The target is a YCII-related domain-containing protein from Actinomycetes.

Target sequence: MPKYMLIMRATNQAVAAYAEIPFDEIIARMGAYNESMMKAGVMVGGDGLAPEAGLVVDFDQTPPVVTDGPYGETKELFNGFWVLDVPTIEEAAEWAKRAPLGPGNKLEIRRVTGPEDFPADNEWVQKEEGWREEQAARAQQEQ

Starting minibinder: SSDEEDRERIANIAEIFVPIYDEYKNGKIDEKEYLKRVRELKRKGGPYALAMSMLFPSEMFYKQVKKFLKKLRQ

Co-folded model of the target and the binder:
């Protein structure tokens, strides 16, 4: 089943705009959006990303260079992501349009590759399927 | 859900979260323990706890949450 990652990219302008909206209103809007995707059975993952923490490992040199992040030398910062289980990128885009995000925000949508992108007899595909089954079984036991 | 129902959900989650962040900020727990407790809150708190995690990890939002709870719980 295809999965699509929705990646929040926000400018400093978008982040500043959040300060002008009451906190509880911001959380209520995003919570309702998350709830709608959960109730529809389309959200299989998601989390927030800390804007002030991170490192960048740059492989342009040998050995690689580590610098302070985030990758904020660009005008766009990652704030979080969702993972959706929907049949097409167009359906992922329809869900993305419902996000309660204002100007200066973008949702970048990328398909997550899976076993279907590789030959079925590929050794790595078979190992990955085993790991996914193990992770699912562990999550069920911990609930 | 209604606006008041949403505010109560948010308040309940925030009342659990603020002490966790306070302990972390004051050095009583380290980042590893802080993240563990936040993950447990997200697991139990559903879509609204997830929403907080997407917006909340900054000092600015922490201060706004404290102001919100102070007004609501007076």
């Amino acid at each position: 089943m295809p999965k699509y990652m929705l990646i929040m990219r926000a400018t400093n302008q978008a982040v500043a705009a959040y300060a002008e909206i009451p906190f509880d209103e911001i959380i209520a809007r995003m919570g309702a959006y998350n709830e709608s995707m959960m109730k529809a059975g389309v959200m299989v993952g998601g989390d927030g990303l800390a804007p002030e923490a991170g490192l960048v490992v740059d492989f342009d040199q040998t050995p690689p260079v580590v610098t302070d992040g985030p990758y904020g030398e660009t005008k766009e910062l990652f704030n979080g992501f969702w993972v959706l289980d929907v049949p097409t990128i167009e359906e992922a885009a329809e869900w993305a349009k419902r996000a309660p995000l204002g100007p200066g925000n973008k949702l970048e949508i990328r398909r997550v590759t899976g076993p279907e992108d590789f030959p079925a007899d590929n050794e790595w595909v078979q190992k990955e399927e085993g790991w996914r089954e193990e992770q699912a079984a562990r999550a069920q036991q911990e609930q | 859900s209604s606006d008041e129902e949403d505010r109560e959900r948010i308040a309940n989650i925030a009342e659990i979260f603020v002490p966790i962040y306070d302990e972390y900020k004051n050095g009583k727990i380290d980042e590893k323990e802080y993240l563990k407790r936040v993950r447990e809150l997200k697991r139990k708190g559903g879509p609204y706890a997830l929403a907080m995690s997407m917006l909340f990890p900054s000092e600015m939002f922490y201060k706004q949450v404290k102001k919100f709870l102070k007004k609501l719980r007076q």

All structures and binding effects described here are computed predictions, not laboratory measurements.

## Variant 1: Lys42Thr

Lys42, in the binder's second helix, forms a salt bridge with target Asp47. With Lys42Thr, predicted affinity stays about where it is. The short, neutral threonine only grazes Asp47, and binder Pro57 loses contact with target Ala50, so neither interaction looks essential. The template, meaning the best design so far, remains the starting sequence.

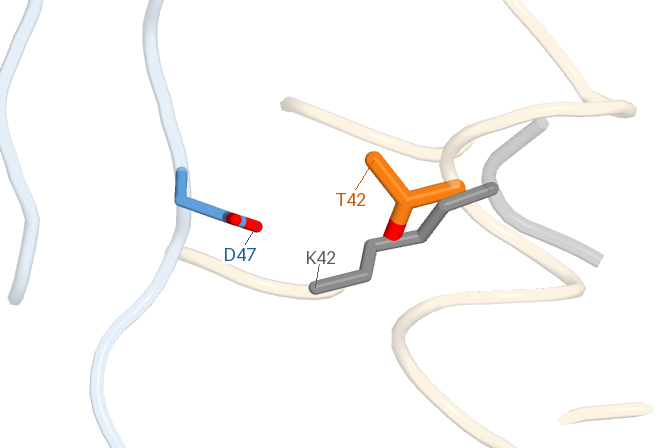
Lys42Thr beside target Asp47, with the old side chain in gray, the new one in orange and the target in blue. The close-ups each come from a single predicted structure, whose polar contacts are dashed; only those that persist from model to model count as bonds in the text.

## Variant 2: Ile10Lys

Ile10, in the binder's first helix, rests against target Asp24, Ile27 and Ala28. The computed outcome for Ile10Lys, relative to the template, is a large loss, and no reliable bound arrangement emerges. Lysine could in principle pair with Asp24, but pushing a charge against Ile27 and Ala28 probably costs much more than that would repay. Ile10 stays.

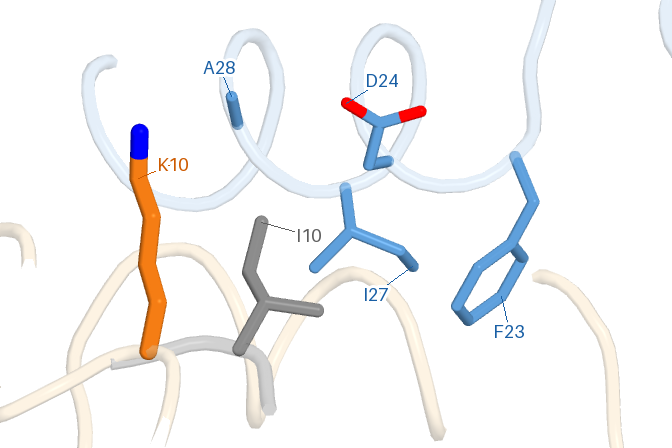
Ile10Lys laid onto the template's pose, with target Phe23, Asp24, Ile27 and Ala28.

## Variant 3: Phe68Leu

Phe68, in the binder's fourth helix, touches target Phe23 and Asp24. Carrying Phe68Leu, the design is predicted to bind much as the template does. Leucine keeps the Asp24 contact but no longer reaches Phe23, suggesting that this pairing of aromatic rings is dispensable. The mutation is not carried forward.

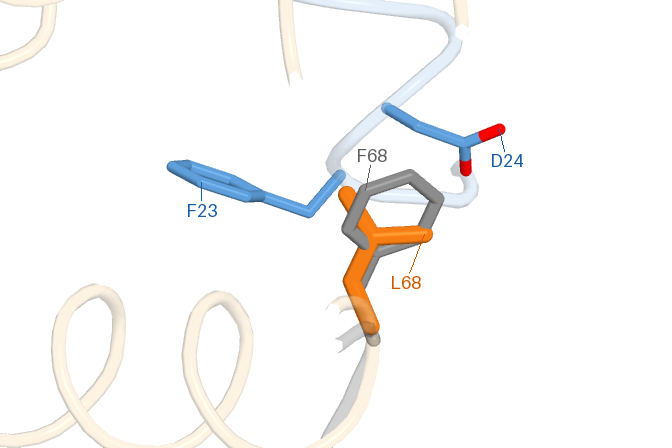
Phe68Leu with target Phe23 and Asp24.

## Variant 4: Ser58Ala

Ser58 sits at the start of the binder's fourth helix and has no consistent contact with the target. After Ser58Ala, the modelled binder holds on far more tightly than the template does.

Alanine makes no lasting contact either, but the neighboring third helix gains some: binder Leu50 meets target Asp47, binder Leu55 meets target Met30, and binder Ser53 hydrogen bonds to the backbone of target Gly48. Binder Pro57 loses target Ala50. Alanine favors helices more than serine does, so the benefit may be indirect, coming from a local structure that seats the third helix better. This variant becomes the template.

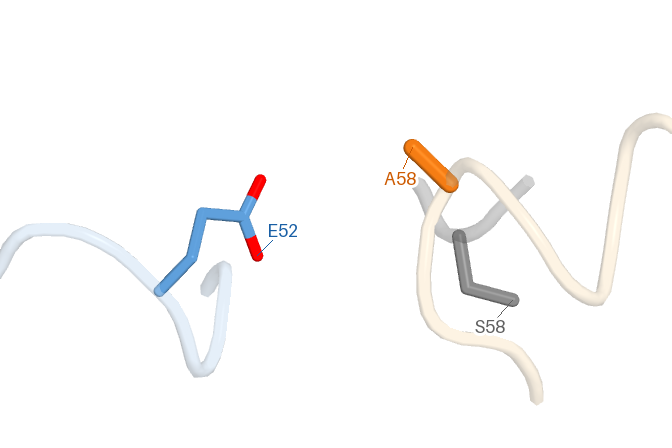
Ser58Ala with target Glu52.

## Variant 5: Val65Ala

Val65, in the binder's fourth helix, lies against target Phe23. In silico, Val65Ala should raise affinity. Alanine still touches Phe23, and binder Met60 picks up contacts with target Tyr18 and Ala19. The binder gives up its Ser53 hydrogen bond and the Leu50 contact with target Met43. A smaller residue that suits a helix better than branched valine may let this helix settle more comfortably around Phe23. Ala65 joins Ala58 in the template.

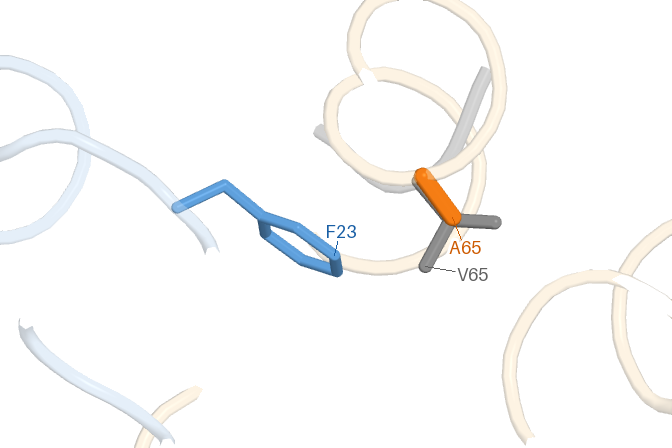
Val65Ala with target Phe23.

## Variant 6: Tyr48Phe

Tyr48, in the binder's third helix, covers target Ala28 and Gly31. With Tyr48Phe, affinity is expected to stay put. Phenylalanine covers the same small residues, so the ring probably matters more than the hydroxyl. The binder's Ser53 hydrogen bond returns, among other contacts, without an overall benefit. The template keeps tyrosine.

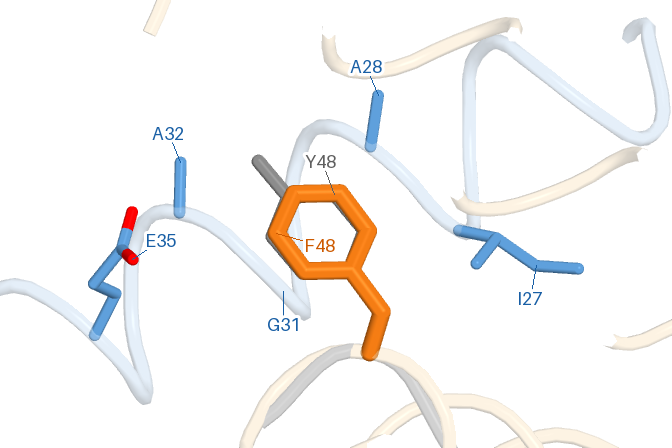
Tyr48Phe with target Ile27, Ala28, Gly31, Ala32 and Glu35.

## Variant 7: Ala65Lys

Binder Ala65 contacts target Phe23 from the fourth helix. Against the template, the predicted result of Ala65Lys is a heavy loss, and the binder cannot be placed on the target with confidence. Alanine outperforms both valine and lysine here, which suggests a snug, nonpolar spot with little room for a long, charged side chain. Ala65 is retained.

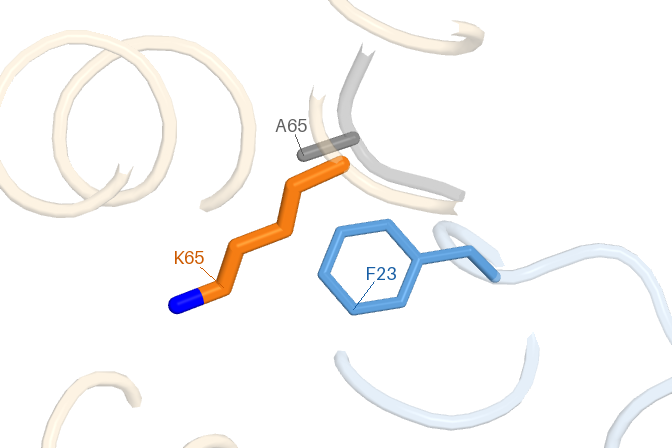
Ala65Lys with target Phe23.

## Variant 8: Leu50Lys

Leu50, in the binder's third helix, leans on target Asn34 and Asp47. Carrying Leu50Lys, the design is computed to be about as strong a binder as the template. Lysine hydrogen bonds to the backbone of target Gly46, while binder Ser53 bonds to target Asp47 and the Gly48 backbone. In these fairly polar surroundings, hydrogen bonds may make up for the lost packing. The template is unchanged.

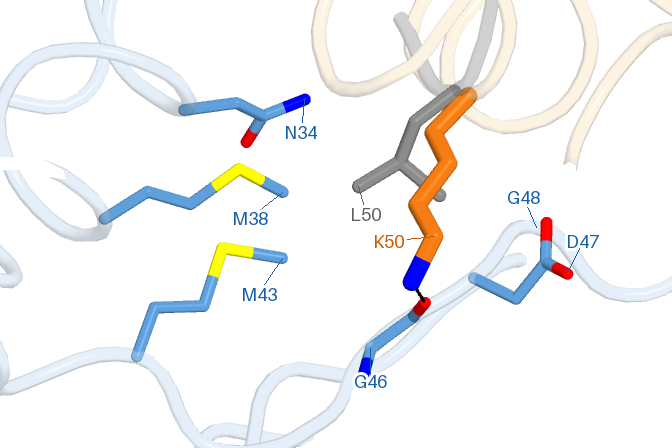
Leu50Lys with target Asn34, Met38, Met43, Gly46, Asp47 and Gly48.

## Variant 9: Pro47Val

Pro47, early in the binder's third helix, touches target Asn34, Glu35 and Met38, and its backbone hydrogen bonds to Asn34. After Pro47Val, the predicted grip is about as tight as the template's. Valine keeps those neighbors and adds target Gly31, but the hydrogen bond goes, as does the salt bridge between binder Arg9 and target Glu35. The changes may simply cancel, and proline stays.

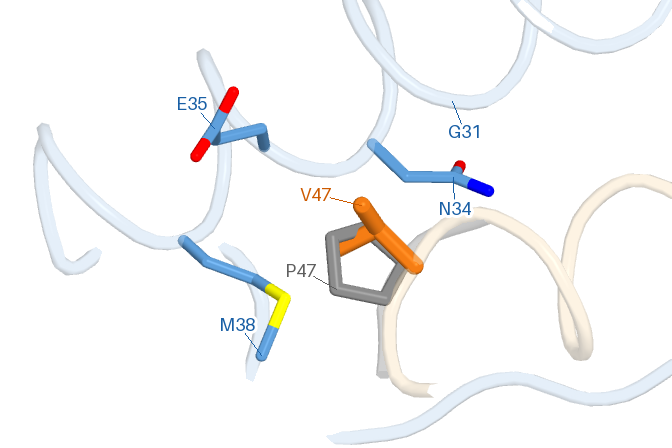
Pro47Val with target Gly31, Asn34, Glu35 and Met38.

## Variant 10: Leu55His

Leu55, at the end of the binder's third helix, nestles among target Tyr18, Ile26, Ile27 and Met30. In silico, Leu55His should lower affinity. Histidine keeps all but Ile27, and binder Pro57 and Met60 both lose target Val15. A flat, polar ring is probably a poor match for this greasy patch, and new hydrogen bonds from binder Ser53 do not compensate. The mutation is dropped.

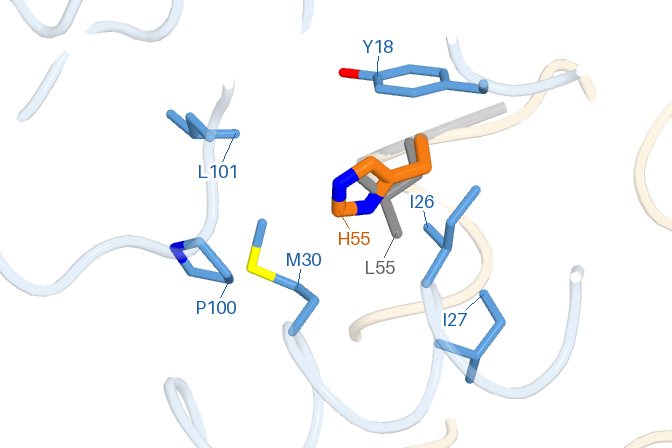
Leu55His with target Tyr18, Ile26, Ile27, Met30, Pro100 and Leu101.

## Variant 11: Met54Phe

Met54 reaches from the binder's third helix to Met8, Asp47 and Trp82 on the target's strands. With Met54Phe, modelled affinity is essentially unchanged. The ring keeps those partners and adds target Met30, Gly46, Gly48, Gly80 and Phe81, although binder Leu50 loses target Asn34 and binder Met60 loses target Tyr18. The pocket seems to accept a larger hydrophobic residue, but touching more of the target need not bring a gain. Met54 remains.

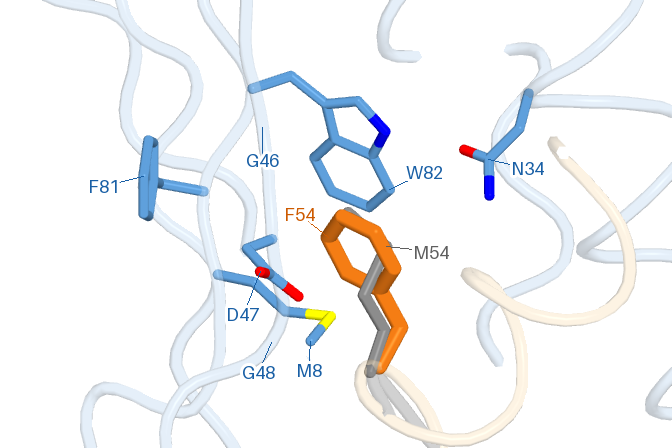
Met54Phe with target Met8, Asn34, Gly46, Asp47, Gly48, Phe81 and Trp82.

## Variant 12: Pro57Gly

Pro57, in the loop between the binder's third and fourth helices, contacts target Val15 and Pro51. Compared with the template, the computed outcome for Pro57Gly is a wash. Glycine only brushes Pro51, and binder Phe56 and Met60 lose target Tyr18. Regained contacts, from binder Leu50 to target Met43 and binder Ser53 to target Gly48, may offset that. The template keeps Pro57.

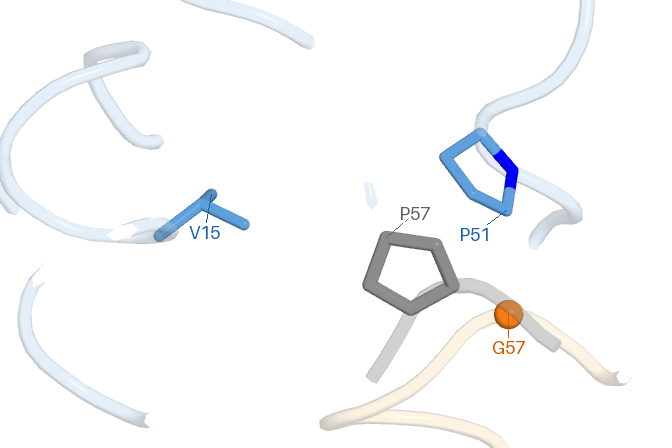
Pro57Gly with target Val15 and Pro51.

## Variant 13: Ala51Phe

Ala51, midway along the binder's third helix, faces target Met30. Carrying Ala51Phe, the design is predicted to be a far weaker binder than the template. The ring reaches target Ile26 and Ile27 as well as Met30, but binder Leu50, Leu55 and Met60 lose target Asn34, Ile27 and Tyr18, respectively. The likely explanation is that phenylalanine acts as a wedge where the two proteins' helices approach closely. Alanine stays.

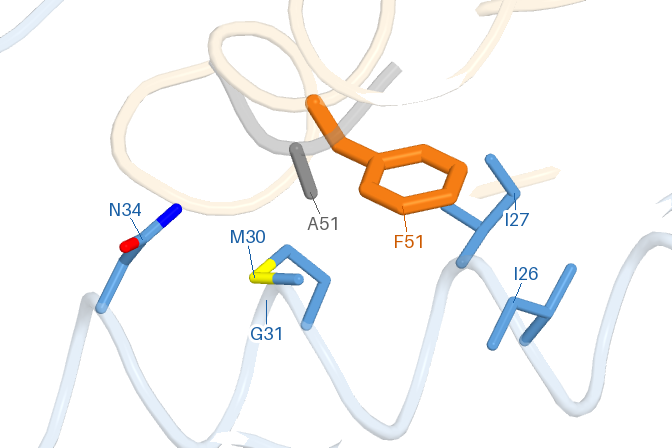
Ala51Phe with target Ile26, Ile27, Met30, Gly31 and Asn34.

## Variant 14: Lys42Thr

In the template that now carries Ala58 and Ala65, the binder's second helix still offers Lys42 as a salt bridge partner to target Asp47. After Lys42Thr, the binder is expected to hold on about as tightly as before. Threonine has no persistent target contact, so the bridge appears optional in both backgrounds, perhaps because water competes for the charges. Lys42 is kept.

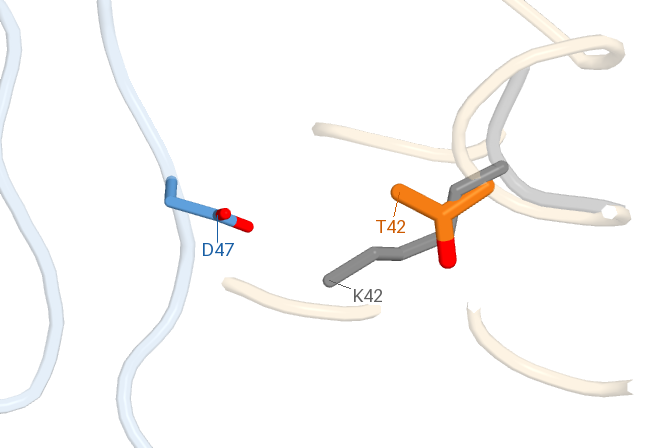
Lys42Thr with target Asp47.

## Variant 15: Pro47Ser

Binder Pro47 sits against target Asn34, Glu35 and Met38, with a backbone hydrogen bond to Asn34. In silico, Pro47Ser should leave affinity much as it is. Serine preserves these interactions and also contacts target Gly31, hydrogen bonding to its backbone. Since proline, valine and serine perform alike, this end of the third helix seems tolerant of compact side chains. The template does not change.

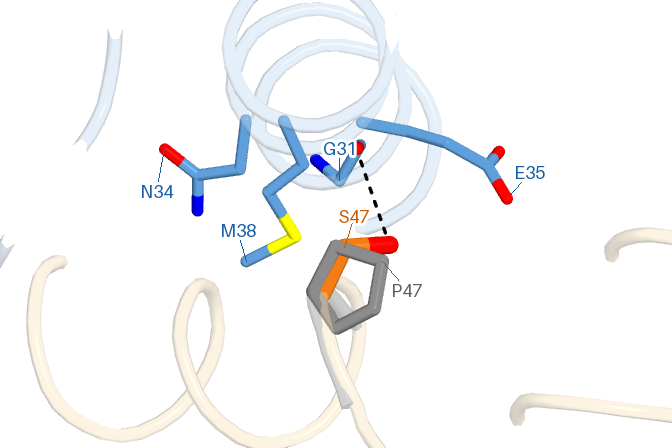
Pro47Ser with target Gly31, Asn34, Glu35 and Met38.

## Variant 16: Leu55Phe+Gln64Leu

In the binder's third helix, Leu55 contacts target Tyr18, Ile26, Ile27 and Met30, while Gln64 in the fourth contacts target Ala19 and Phe23. With Leu55Phe+Gln64Leu, predicted affinity decreases.

Phe55 trades Ile27 for target Leu101, Leu64 retains only Phe23, and binder Pro57 and Met60 lose target Val15. The resemblance to Leu55His suggests that a ring fits poorly at position 55, but neither mutation is tested alone, so either could be responsible. Both are dropped.

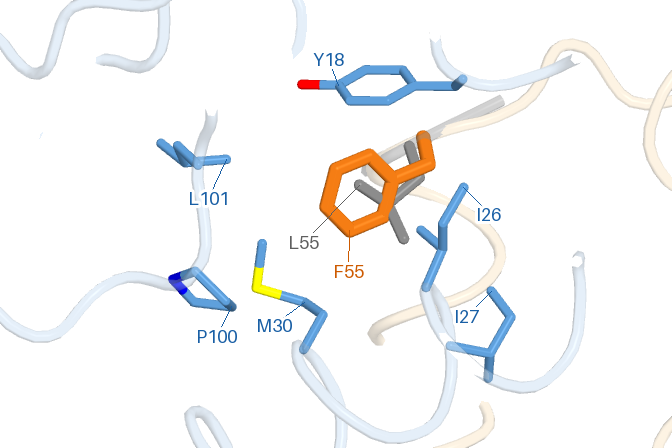
Leu55Phe with target Tyr18, Ile26, Ile27, Met30, Pro100 and Leu101.

## Variant 17: Met52Lys+Met54Thr

Both methionines belong to the binder's third helix: Met52 touches target Ile27, and Met54 touches target Met8, Asp47 and Trp82. The modelled outcome for Met52Lys+Met54Thr is a large loss relative to the template.

Lys52 hardly reaches Ile27, and Thr54 keeps only Asp47. Putting a charge beside a hydrophobic residue and leaving a pocket underfilled are both plausible causes, and their shares cannot be separated. The methionines stay.

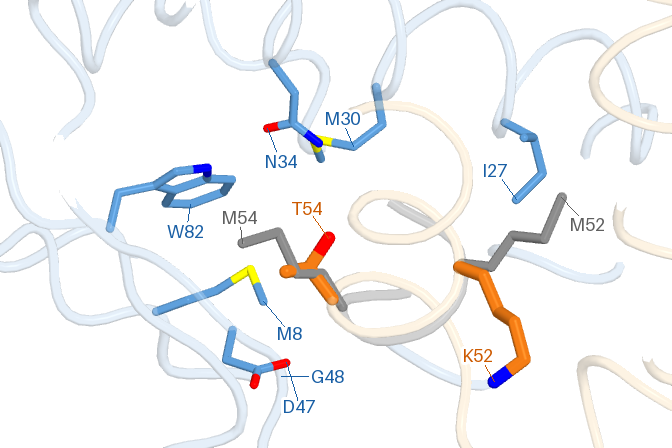
Met52Lys+Met54Thr with target Met8, Ile27, Met30, Asn34, Asp47, Gly48 and Trp82.

## Variant 18: Met60Gln

Met60, in the binder's fourth helix, lies across target Val15, Ala16, Tyr18 and Ala19. Carrying Met60Gln, the design is expected to bind about as well as the template. Glutamine makes no stable target contact, and the binder's Ile10, Phe56 and Pro57 shed some packing too. The contacts do not explain why this costs so little. Met60 is retained.

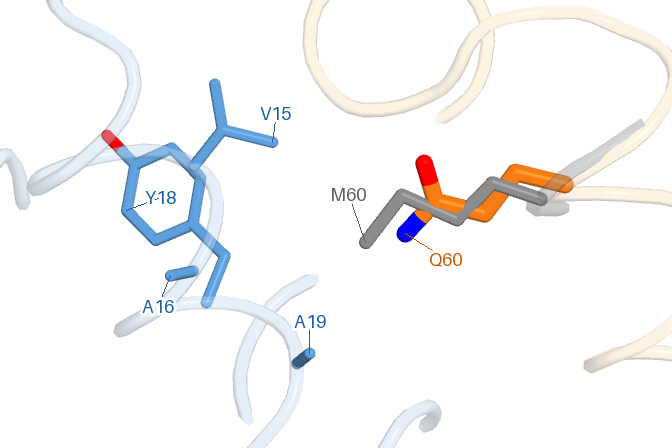
Met60Gln with target Val15, Ala16, Tyr18 and Ala19.

## Variant 19: Asp6Val+Phe61Leu

Asp6, in the binder's first helix, touches target Ala28, and Phe61 in the fourth touches target Phe23. After Asp6Val+Phe61Leu, the binder is predicted to hold on more tightly than the template does.

Both new residues keep the same partners. Binder Tyr48 gains target Ile27 as binder Leu55 loses it, binder Met52 gains target Phe23, and binder Ser53 again bonds to target Gly48. Valine may suit nonpolar Ala28 better than a carboxylate does, and leucine may ease crowding around Phe23, but neither mutation can be credited separately. Both enter the template.

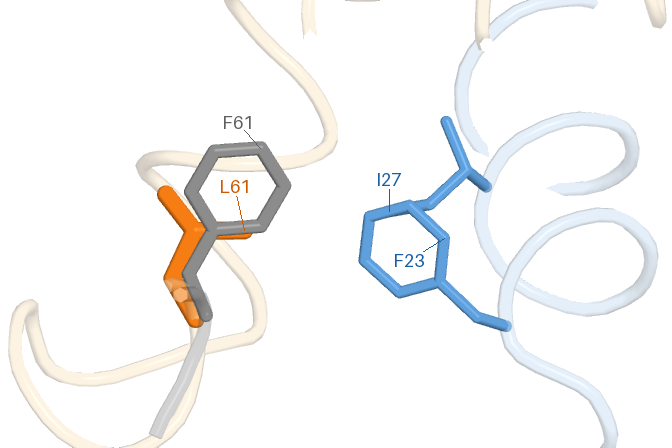
Phe61Leu with target Phe23 and Ile27.

## The resulting design

The best design overall carries Asp6Val+Ser58Ala+Phe61Leu+Val65Ala. It is predicted to bind far better than the starting sequence, and its interface is modelled with confidence.

Final sequence: SSDEEVRERIANIAEIFVPIYDEYKNGKIDEKEYLKRVRELKRKGGPYALAMSMLFPAEMLYKQAKKFLKKLRQ

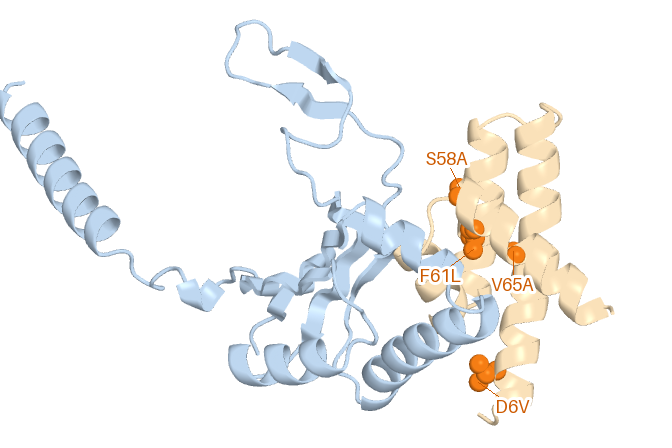
The whole final complex, with the target in pale blue, the binder in pale orange and side chains that differ from the start as orange spheres.

## What this target wants

The predictions favor a binder that surrounds the target's hydrophobic helical face (Phe23, Ile26, Ile27, Ala28 and Met30) with nonpolar side chains of carefully matched size. On the binder, that means aliphatic residues such as Ile10 and Leu55, and small alanines at 51 and 65. Methionine or phenylalanine at 54 fills the pocket by target Met8 and Trp82. Binder Ala58 is strongly favored despite having no steady contact of its own, and Val6 and Leu61 are favored as a pair.

Binder positions 42, 47, 48, 50, 57, 60 and 68 tolerate the individual substitutions tried, with no predicted gain. The changes to avoid are lysine at 10 or 65, a bulky ring at 51, histidine at 55, and the combinations Leu55Phe+Gln64Leu and Met52Lys+Met54Thr.